# Tuning a minibinder against a Wbl-type protein

The surface this binder covers is mostly helical, with nonpolar side chains, an arginine, several acidic groups and short stretches of loop. It belongs to a 4Fe-4S Wbl-type domain-containing protein from Actinomycetes.

Target: MRAPAKNPCGTCPYRTDVPAGVWHPEEYAKLPPFDRDTASQPPGLFLCHQQDQRVCAGWAGCHDMEESLGVRVAALTGVAEDVIEAVLDYVSPVPLFASGEEAARHGMSGVEEPPDPARKAIDNLTRKRQARLQREQDSDSTH

Starting binder, 69 residues: NPLLDFIIKFSLKEIKEMSDEELEEYMDKFEDNDEDEILEVLASLGLDLSPEEVKEFKKRFKKFVKNRR

The predicted pose of the binder on its target:
């Protein structure tokens, strides 16, 4: 498990400056549950879509991490103390939405008709996914 | 349940700021919990741990509380 990056990633839905509609609706649906009271939150850390095993910086910056169920569970289940401290102390250097609900609403507003910057981001992600799937098909013989 | 208190009721910052006397009260109650009670609490929070993982959790939780500051 890796600490949040200094900056939220370029497609992070929590950033107010990222285009709407870059993510699938299913991914945007994961954001509002983290706005709930501690006992009702998902019990895990929200991870970056671009960097393996890294805590999402936008998620950490959007919420009061002292009230995060996922952070408490992570601390008690073996996530390194320096990672937990970094999450608790994280402050975004860029503007974020006030909640996962707002971030999800903004992201969903572009899903049906993505604006040009989102189309460019989607095209880049699609190209990377197809290249990855091609490598996986070359090595994976089961369906 | 003292484990639920530490997961739901108190933030990590609040646990670090507890007096040694308050903390000892919770730790005494936690030592009385058996592994099945711990497993039940964690399952209610959506965690599906094996018996070995519960033993490791209990060890890590005790270490976390002991080393708080």
């Amino acid at each position: 498990m890796r600490a949040p990056a200094k900056n939220p990633c370029g497609t992070c839905p929590y950033r107010t400056d990222v285009p709407a509609g870059v993510w699938h609706p299913e991914e945007y649906a994961k954001l509002p549950p983290f706005d709930r009271d501690t006992a009702s939150q998902p019990p895990g850390l929200f991870l970056c879509h671009q960097q393996d095993q890294r805590v999402c910086a936008g998620w950490a910056g959007c919420h009061d991490m002292e009230e995060s169920l996922g952070v408490r569970v992570a601390a008690l289940t073996g996530v390194a103390e320096d990672v937990i401290e970094a999450v608790l102390d994280y402050v975004s250097p860029v503007p974020l939405f006030a909640s996962g609900e707002e971030a999800a609403r903004h992201g969903m507003s572009g899903v049906e008709e993505p604006p040009d910057p989102a189309r460019k981001a989607i095209d880049n992600l699609t190209r990377k996914r197809q290249a990855r799937l091609q490598r996986e098909q070359d090595s994976d013989s089961t369906h | 349940n003292p484990l639920l208190d530490f997961i739901i009721k108190f933030s990590l910052k609040e646990i670090k700021e507890m007096s040694d006397e308050e903390l000892e009260e919770y730790m005494d109650k936690f030592e009385d919990n058996d592994e099945d009670e711990i497993l039940e609490v964690l399952a209610s929070l959506g965690l599906d741990l094996s018996p070995e993982e519960v033993k490791e959790f209990k060890k890590r939780f005790k270490k976390f509380v002991k080393n708080r500051r």

All structures here are models, and the effects on binding are estimates that no experiment has tested. Each mutant is made from, and compared with, the best binder so far, called the working design. Every substitution is in the binder.

## Leucine 12 to methionine, lysine 13 to phenylalanine, leucine 47 to phenylalanine, arginine 60 to glutamate

How do new nonpolar groups and a charge reversal fare? They are computed to be strongly unfavorable, yielding no reliable complex. Originally, Leu12 touches target Arg72 and Ala75, Lys13 grazes target Glu66, Leu47 meets target Val73, and Arg60 hydrogen bonds to the backbone of target Thr77. Any of these changes could be responsible.

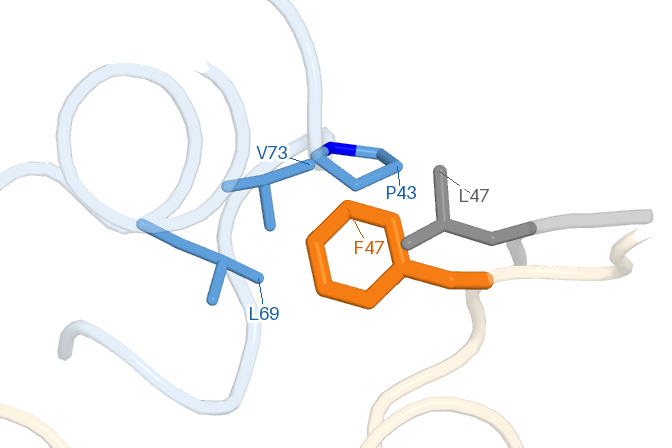
Leucine 47 to phenylalanine, overlaid on the earlier pose near target Pro43, Leu69 and Val73, with the old side chain gray, the new orange and the target blue. These views use one predicted model apiece and draw its polar contacts as dashes; only those that persist from model to model count as bonds in the text.

## Phenylalanine 10 to tyrosine, leucine 12 to tyrosine, leucine 39 to lysine, leucine 49 to tyrosine

What do three tyrosines and a lysine do? Predicted affinity is higher, and this becomes the working design. Tyr12, in helix 2, leaves target Arg72 but keeps Ala75, adds Ile84, Glu85 and Leu88, and hydrogen bonds to Glu85. Tyr10 retains a backbone bond to target Arg72, Tyr49 brushes target Thr77, and Lys39 makes no lasting contact. The broad ring and hydroxyl of Tyr12 are a plausible explanation, though not an isolated one.

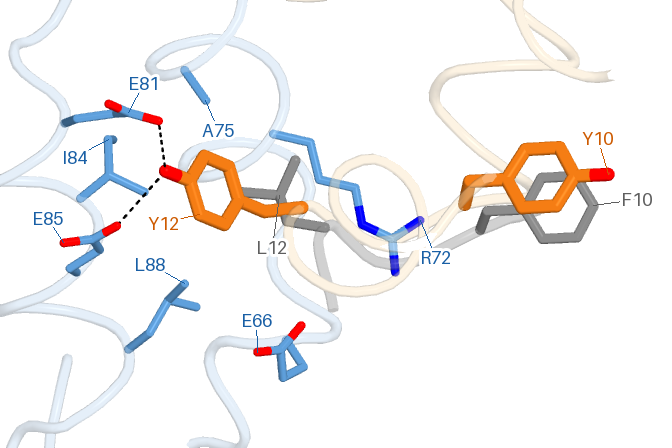
Leucine 12 and phenylalanine 10 to tyrosine, with target Arg72, Ala75, Ile84, Glu85 and Leu88.

## Isoleucine 7 to lysine, serine 11 to glutamine

What about longer, polar side chains here? The calculation strongly disfavors them and finds no convincing pose. Ile7, in helix 1, rests on target Leu76, while the loop residue Ser11 hydrogen bonds to target Glu66. Lysine may bring charge against a nonpolar surface, or glutamine may overshoot serine's partner.

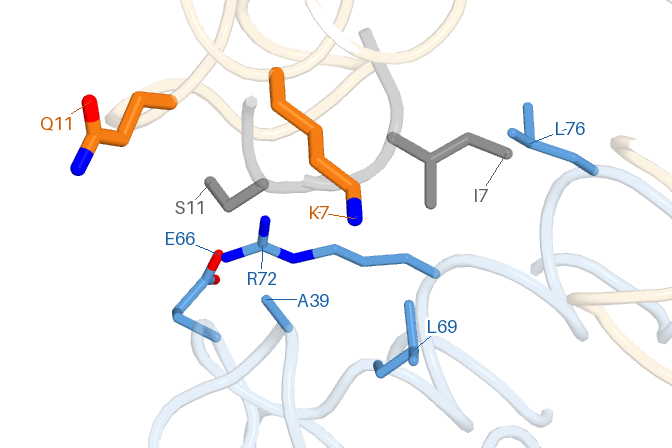
Isoleucine 7 to lysine and serine 11 to glutamine, overlaid on the earlier pose near target Glu66, Arg72 and Leu76.

## Isoleucine 8 to leucine

Does moving a side-chain branch matter? It is expected to help, and Leu8 is kept. Both residues touch target Ala39 and bond through the backbone to target Arg72. Elsewhere, binder Leu45 shifts from target Pro43 and Val73 to Leu69, binder Leu47 picks up the vacated pair, and Tyr10 loses its backbone bond. Leucine may let the binder settle more comfortably.

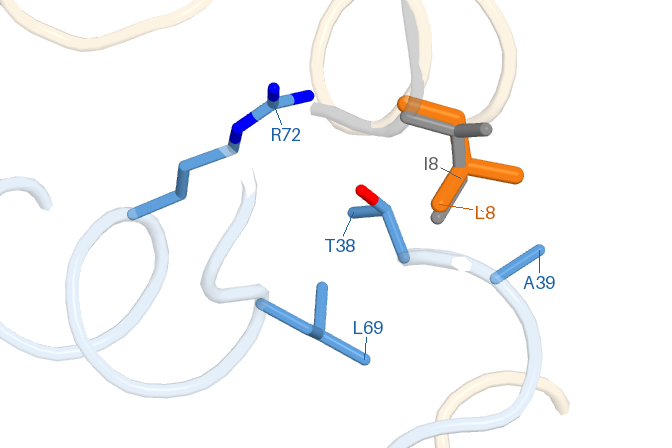
Isoleucine 8 to leucine, with target Thr38, Ala39, Leu69 and Arg72.

## Serine 11 to asparagine, phenylalanine 57 to leucine, phenylalanine 61 to tyrosine, asparagine 67 to threonine

How do these modest swaps add up? They are expected to hurt badly, and no dependable pose emerges. They alter Ser11's bond to target Glu66 and helix 5's packing, where Phe57 meets target Thr77 and Phe61 meets target Leu76. Asn67 has no steady partner. The cause cannot be singled out.

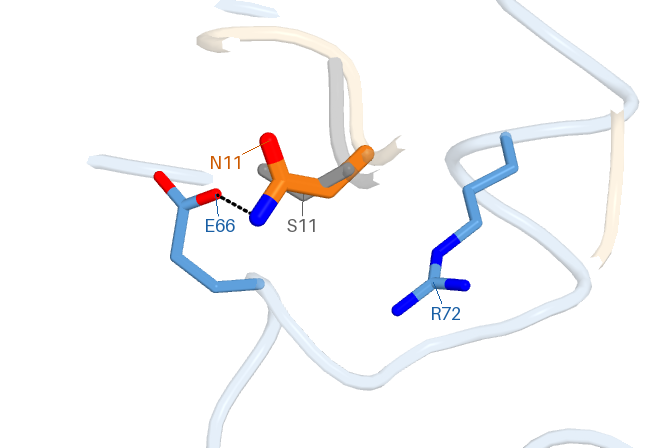
Serine 11 to asparagine, with target Glu66 and Arg72.

## Phenylalanine 57 to valine, asparagine 67 to glutamate

What follows from a smaller residue in helix 5 and an acidic tail? Predicted affinity is lower. Val57 still touches target Thr77 and adds Leu76, while Glu67 stays off the interface. However, binder Ile7, Leu45 and Leu47 lose target Leu76, Leu69 and Val73, respectively. Despite gains elsewhere, removing the ring may unsettle the nonpolar packing.

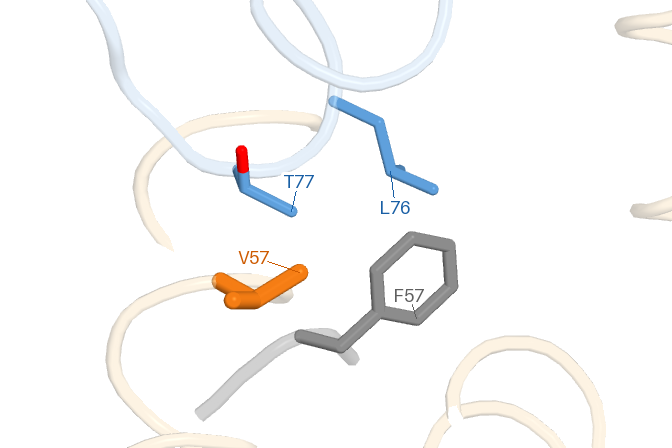
Phenylalanine 57 to valine, with target Leu76 and Thr77.

## Leucine 8 to methionine, glycine 46 to valine, phenylalanine 61 to tyrosine, phenylalanine 64 to histidine

What happens with more polar rings and a bulkier loop? This mutant is computed to be very unfavorable, with no trustworthy placement. Phe61 and Phe64 both lie against target Leu76, which offers polar groups no side-chain partner. Replacing Leu8 beside target Ala39, or flexible Gly46 near target Pro43, could also contribute.

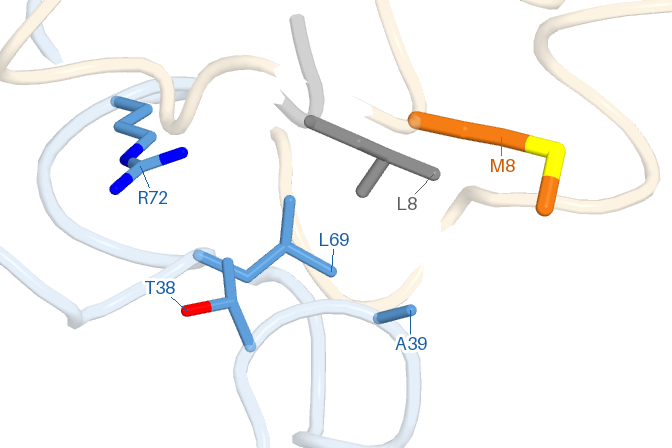
Leucine 8 to methionine, overlaid on the earlier pose near target Thr38, Ala39, Leu69 and Arg72.

## Leucine 8 to arginine, lysine 13 to arginine, leucine 45 to aspartate, tyrosine 49 to phenylalanine

How does the interface respond to added charges? Predicted affinity is far lower, and the pose is unresolved. Leu8 and Leu45 cover target Ala39 and Leu69, where burying charge would probably be costly. Arg13 preserves the charge that Lys13 presents to target Glu66 and Asp89, and Tyr49 is only marginally in contact.

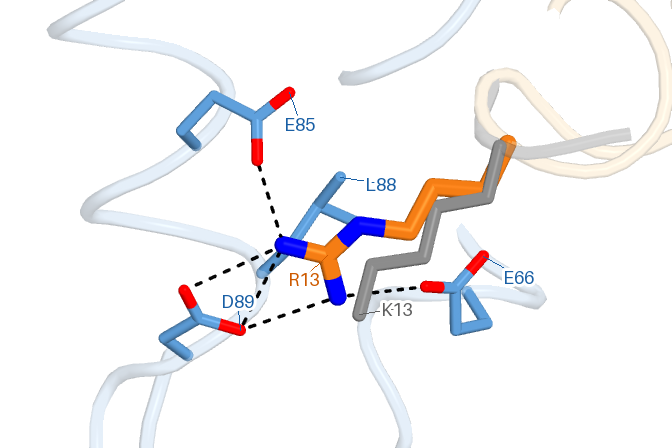
Lysine 13 to arginine, with target Glu66, Glu85, Leu88 and Asp89.

## Tyrosine 49 to arginine, arginine 60 to aspartate

What if one arginine is added and another removed? Predicted affinity is about the same, so the working design stays. Arg49 loses tyrosine's faint contact with target Thr77. Asp60 still touches target Thr77 and Gly78 but lacks arginine's bond to the Thr77 backbone. That bond may matter little in this pose, or the substitutions may offset each other.

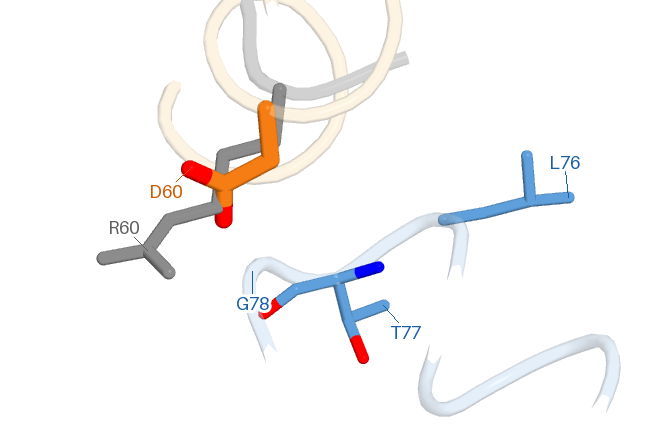
Arginine 60 to aspartate, with target Leu76, Thr77 and Gly78.

## Tyrosine 49 to tryptophan, phenylalanine 64 to asparagine

What comes of enlarging one ring and removing another? The pair is heavily disfavored by the calculation, which cannot place the binder reliably. Small, polar asparagine is probably a poor replacement for Phe64 against target Leu76. Tryptophan might also crowd the loop where Tyr49 skims target Thr77.

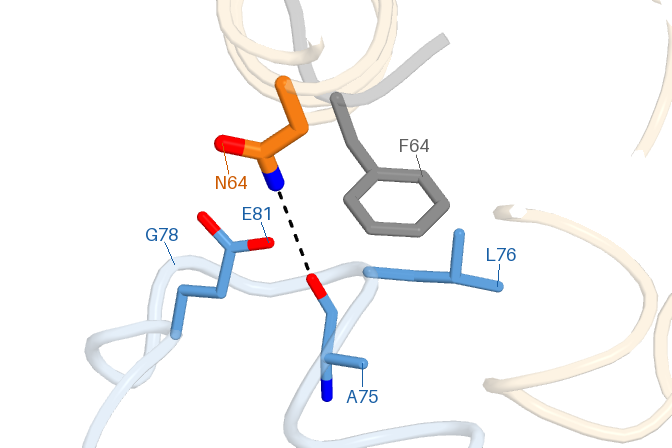
Phenylalanine 64 to asparagine, with target Ala75, Leu76, Gly78 and Glu81.

## Lysine 13 to arginine, lysine 66 to leucine

What does replacing two lysines do? It is computed to be favorable, and both substitutions carry forward. Like lysine, Arg13 lies against target Glu66 and Leu88 and forms salt bridges with Glu66 and Asp89. Binder position 66 stays off the interface. The unchanged contacts do not explain the gain, though arginine's broader charged group may suit the acidic patch.

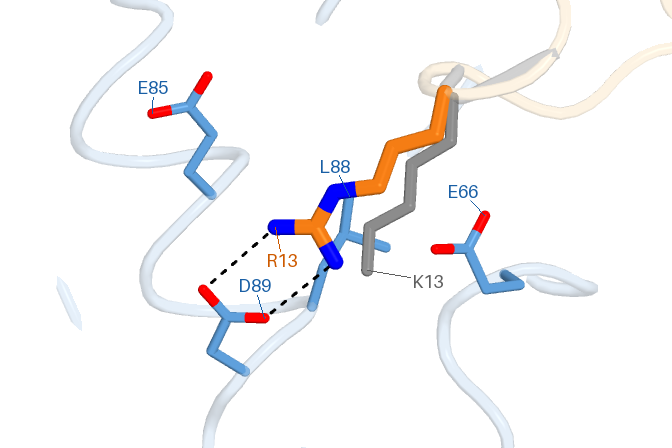
Lysine 13 to arginine, with target Glu66, Glu85, Leu88 and Asp89.

## Leucine 8 to tyrosine, tyrosine 10 to glutamine, arginine 13 to isoleucine, phenylalanine 64 to isoleucine

How does this exchange of rings and charge fare? It is expected to hurt severely, leaving no credible pose. Isoleucine cannot reproduce Arg13's salt bridges, and tyrosine may crowd Leu8's place against target Thr38 and Ala39. Tyr10's light touch on target Arg72 and Phe64's packing on target Leu76 are also at stake.

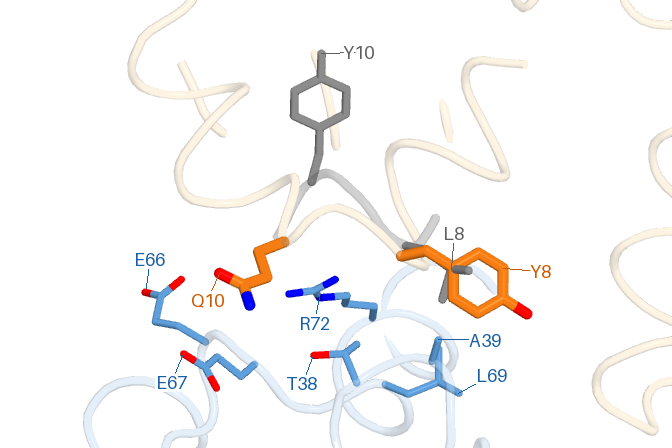
Leucine 8 to tyrosine and tyrosine 10 to glutamine, with target Thr38, Ala39, Glu66 and Arg72.

## Leucine 47 to valine, phenylalanine 64 to leucine

What about trimming two nonpolar residues? The calculation favors it, giving a new working design. Val47 keeps target Pro43 and Val73, while Leu64 only grazes target Leu76. Binder Arg13 and Lys16 gain salt bridges to target Glu85, and binder Ile7 leaves target Leu76. Against target Thr77, binder Glu53 replaces Phe57 and Arg60. Reduced bulk may allow the binder to reseat.

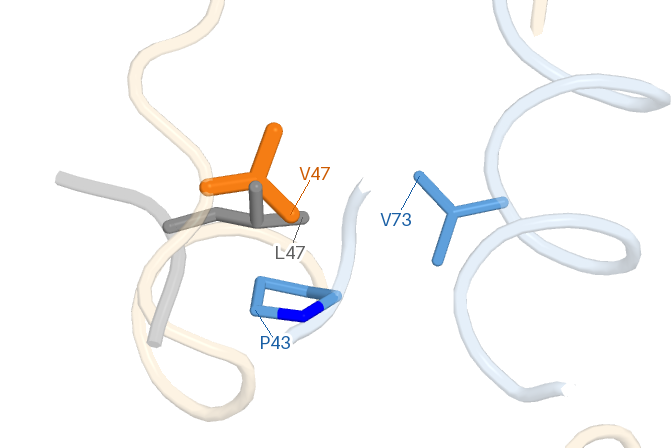
Leucine 47 to valine, with target Pro43 and Val73.

## Tyrosine 12 to lysine, arginine 60 to asparagine

What if a positive charge moves from helix 5 to helix 2? Predicted affinity is much lower. Lys12 keeps target Ile84 and Leu88 and pairs with Glu81, but loses Ala75. Arg60 in the working design now hydrogen bonds to the backbone of target Ala75, Gly78 and Val79, whereas Asn60 makes no stable contact. The new salt bridge apparently cannot cover the losses.

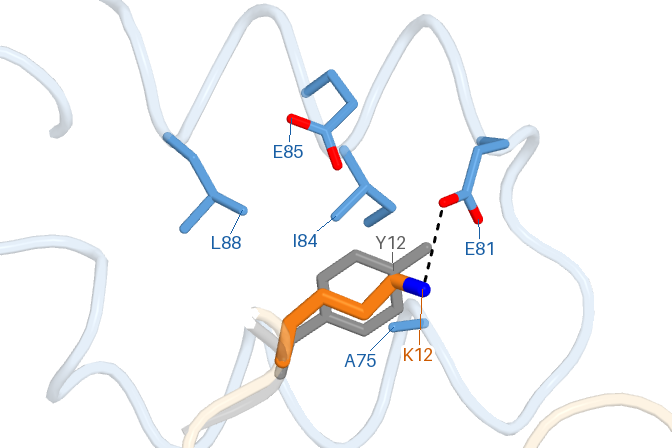
Tyrosine 12 to lysine, with target Ala75, Glu81, Ile84 and Leu88.

## Phenylalanine 30 to isoleucine

Does a position away from the interface matter? This substitution in helix 3 is computed to be strongly unfavorable. Neither residue steadily touches the target. Binder Ile7 regains target Leu76 and binder Glu53 loses target Thr77, which hardly explains so large an effect. Phe30 may support the binder's own fold.

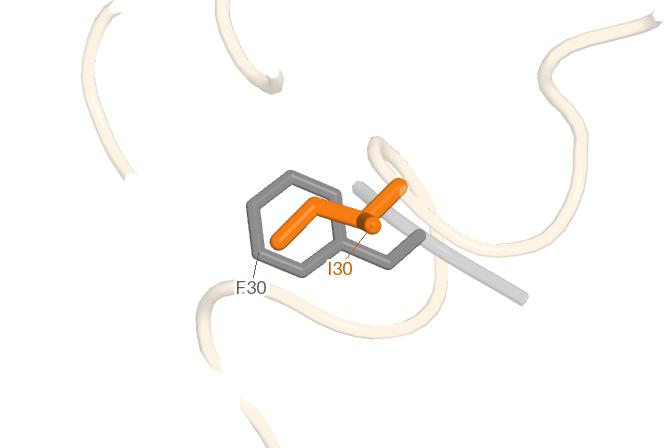
Phenylalanine 30 to isoleucine, with no target residue close enough to draw.

## Arginine 60 to valine

Can a short nonpolar side chain serve here? It is expected to hurt. Val60 touches target Leu76 but loses Gly78 and arginine's bonds to the target backbone. Carbonyl oxygens at the end of a helix welcome hydrogen-bond donors, and valine's side chain has none.

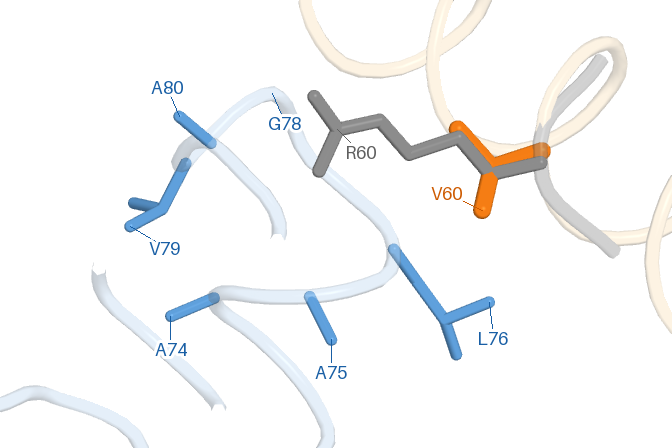
Arginine 60 to valine, with target Ala75, Leu76, Gly78 and Val79.

## Arginine 60 to glutamine

Can a neutral hydrogen-bond donor serve here? The calculation disfavors it sharply. Gln60 keeps the packing on target Leu76 and Gly78 but forms none of arginine's backbone bonds, and binder Glu53 loses target Thr77. Arginine's reach and charge probably matter in this pose, though the contacts do not clearly explain why glutamine fares worse than valine.

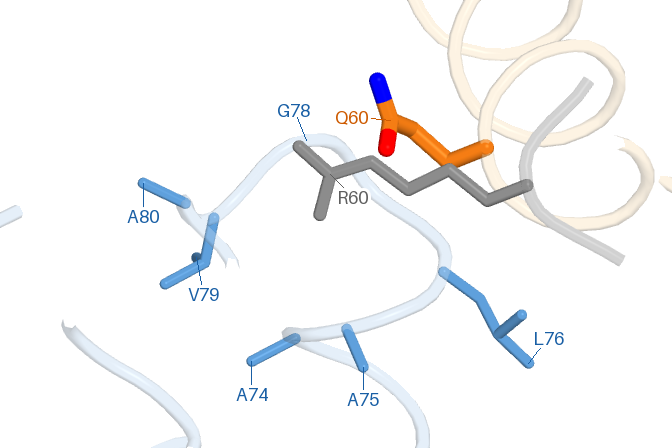
Arginine 60 to glutamine, with target Ala75, Leu76, Gly78 and Val79.

## The resulting design

The best design is the mutant that introduces Val47 and Leu64. It also carries Leu8, Tyr10, Tyr12, Arg13, Lys39, Tyr49 and Leu66. Its predicted affinity is far higher than the starting binder's, and its interface is modeled with confidence.

Final binder: NPLLDFILKYSYREIKEMSDEELEEYMDKFEDNDEDEIKEVLASLGVDYSPEEVKEFKKRFKKLVLNRR

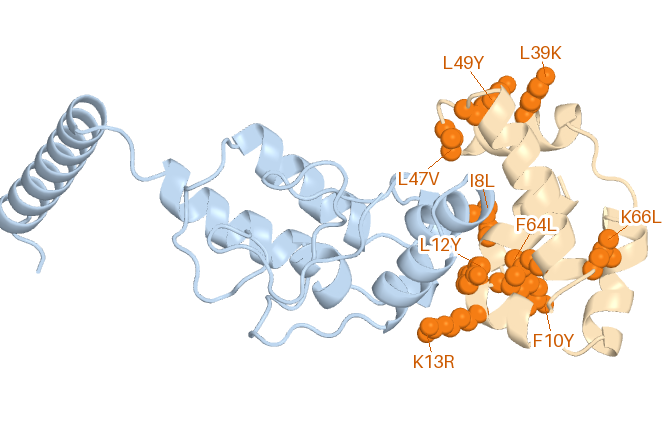
The final complex, with the target pale blue, the binder pale orange and substituted side chains as orange spheres.

## What this target wants

The predictions favor nonpolar cover for the target's nonpolar surface: binder Leu8 on Ala39, Leu45 on Leu69, Val47 on Pro43 and Val73, and Phe57 and Phe61 on Leu76. Binder Tyr12 spans target Ala75, Ile84 and Leu88.

Around this packing, they favor well-placed polar groups. Binder residues 7, 8 and 10 bond through the backbone to target Arg72, and small Ser11 bonds to target Glu66. Binder Arg13 pairs with target Glu66, Glu85 and Asp89, with Lys16 also reaching Glu85. The final pose prefers arginine at binder position 60, against the backbone of target Ala75, Gly78 and Val79, although an earlier design tolerates aspartate there.

The calculations argue against replacing binder Arg60 in the final design, or Phe30 despite its distance from the target. They also suggest avoiding charged or polar groups in the nonpolar contacts and larger residues at binder position 11, though that evidence comes from combined substitutions and is less certain.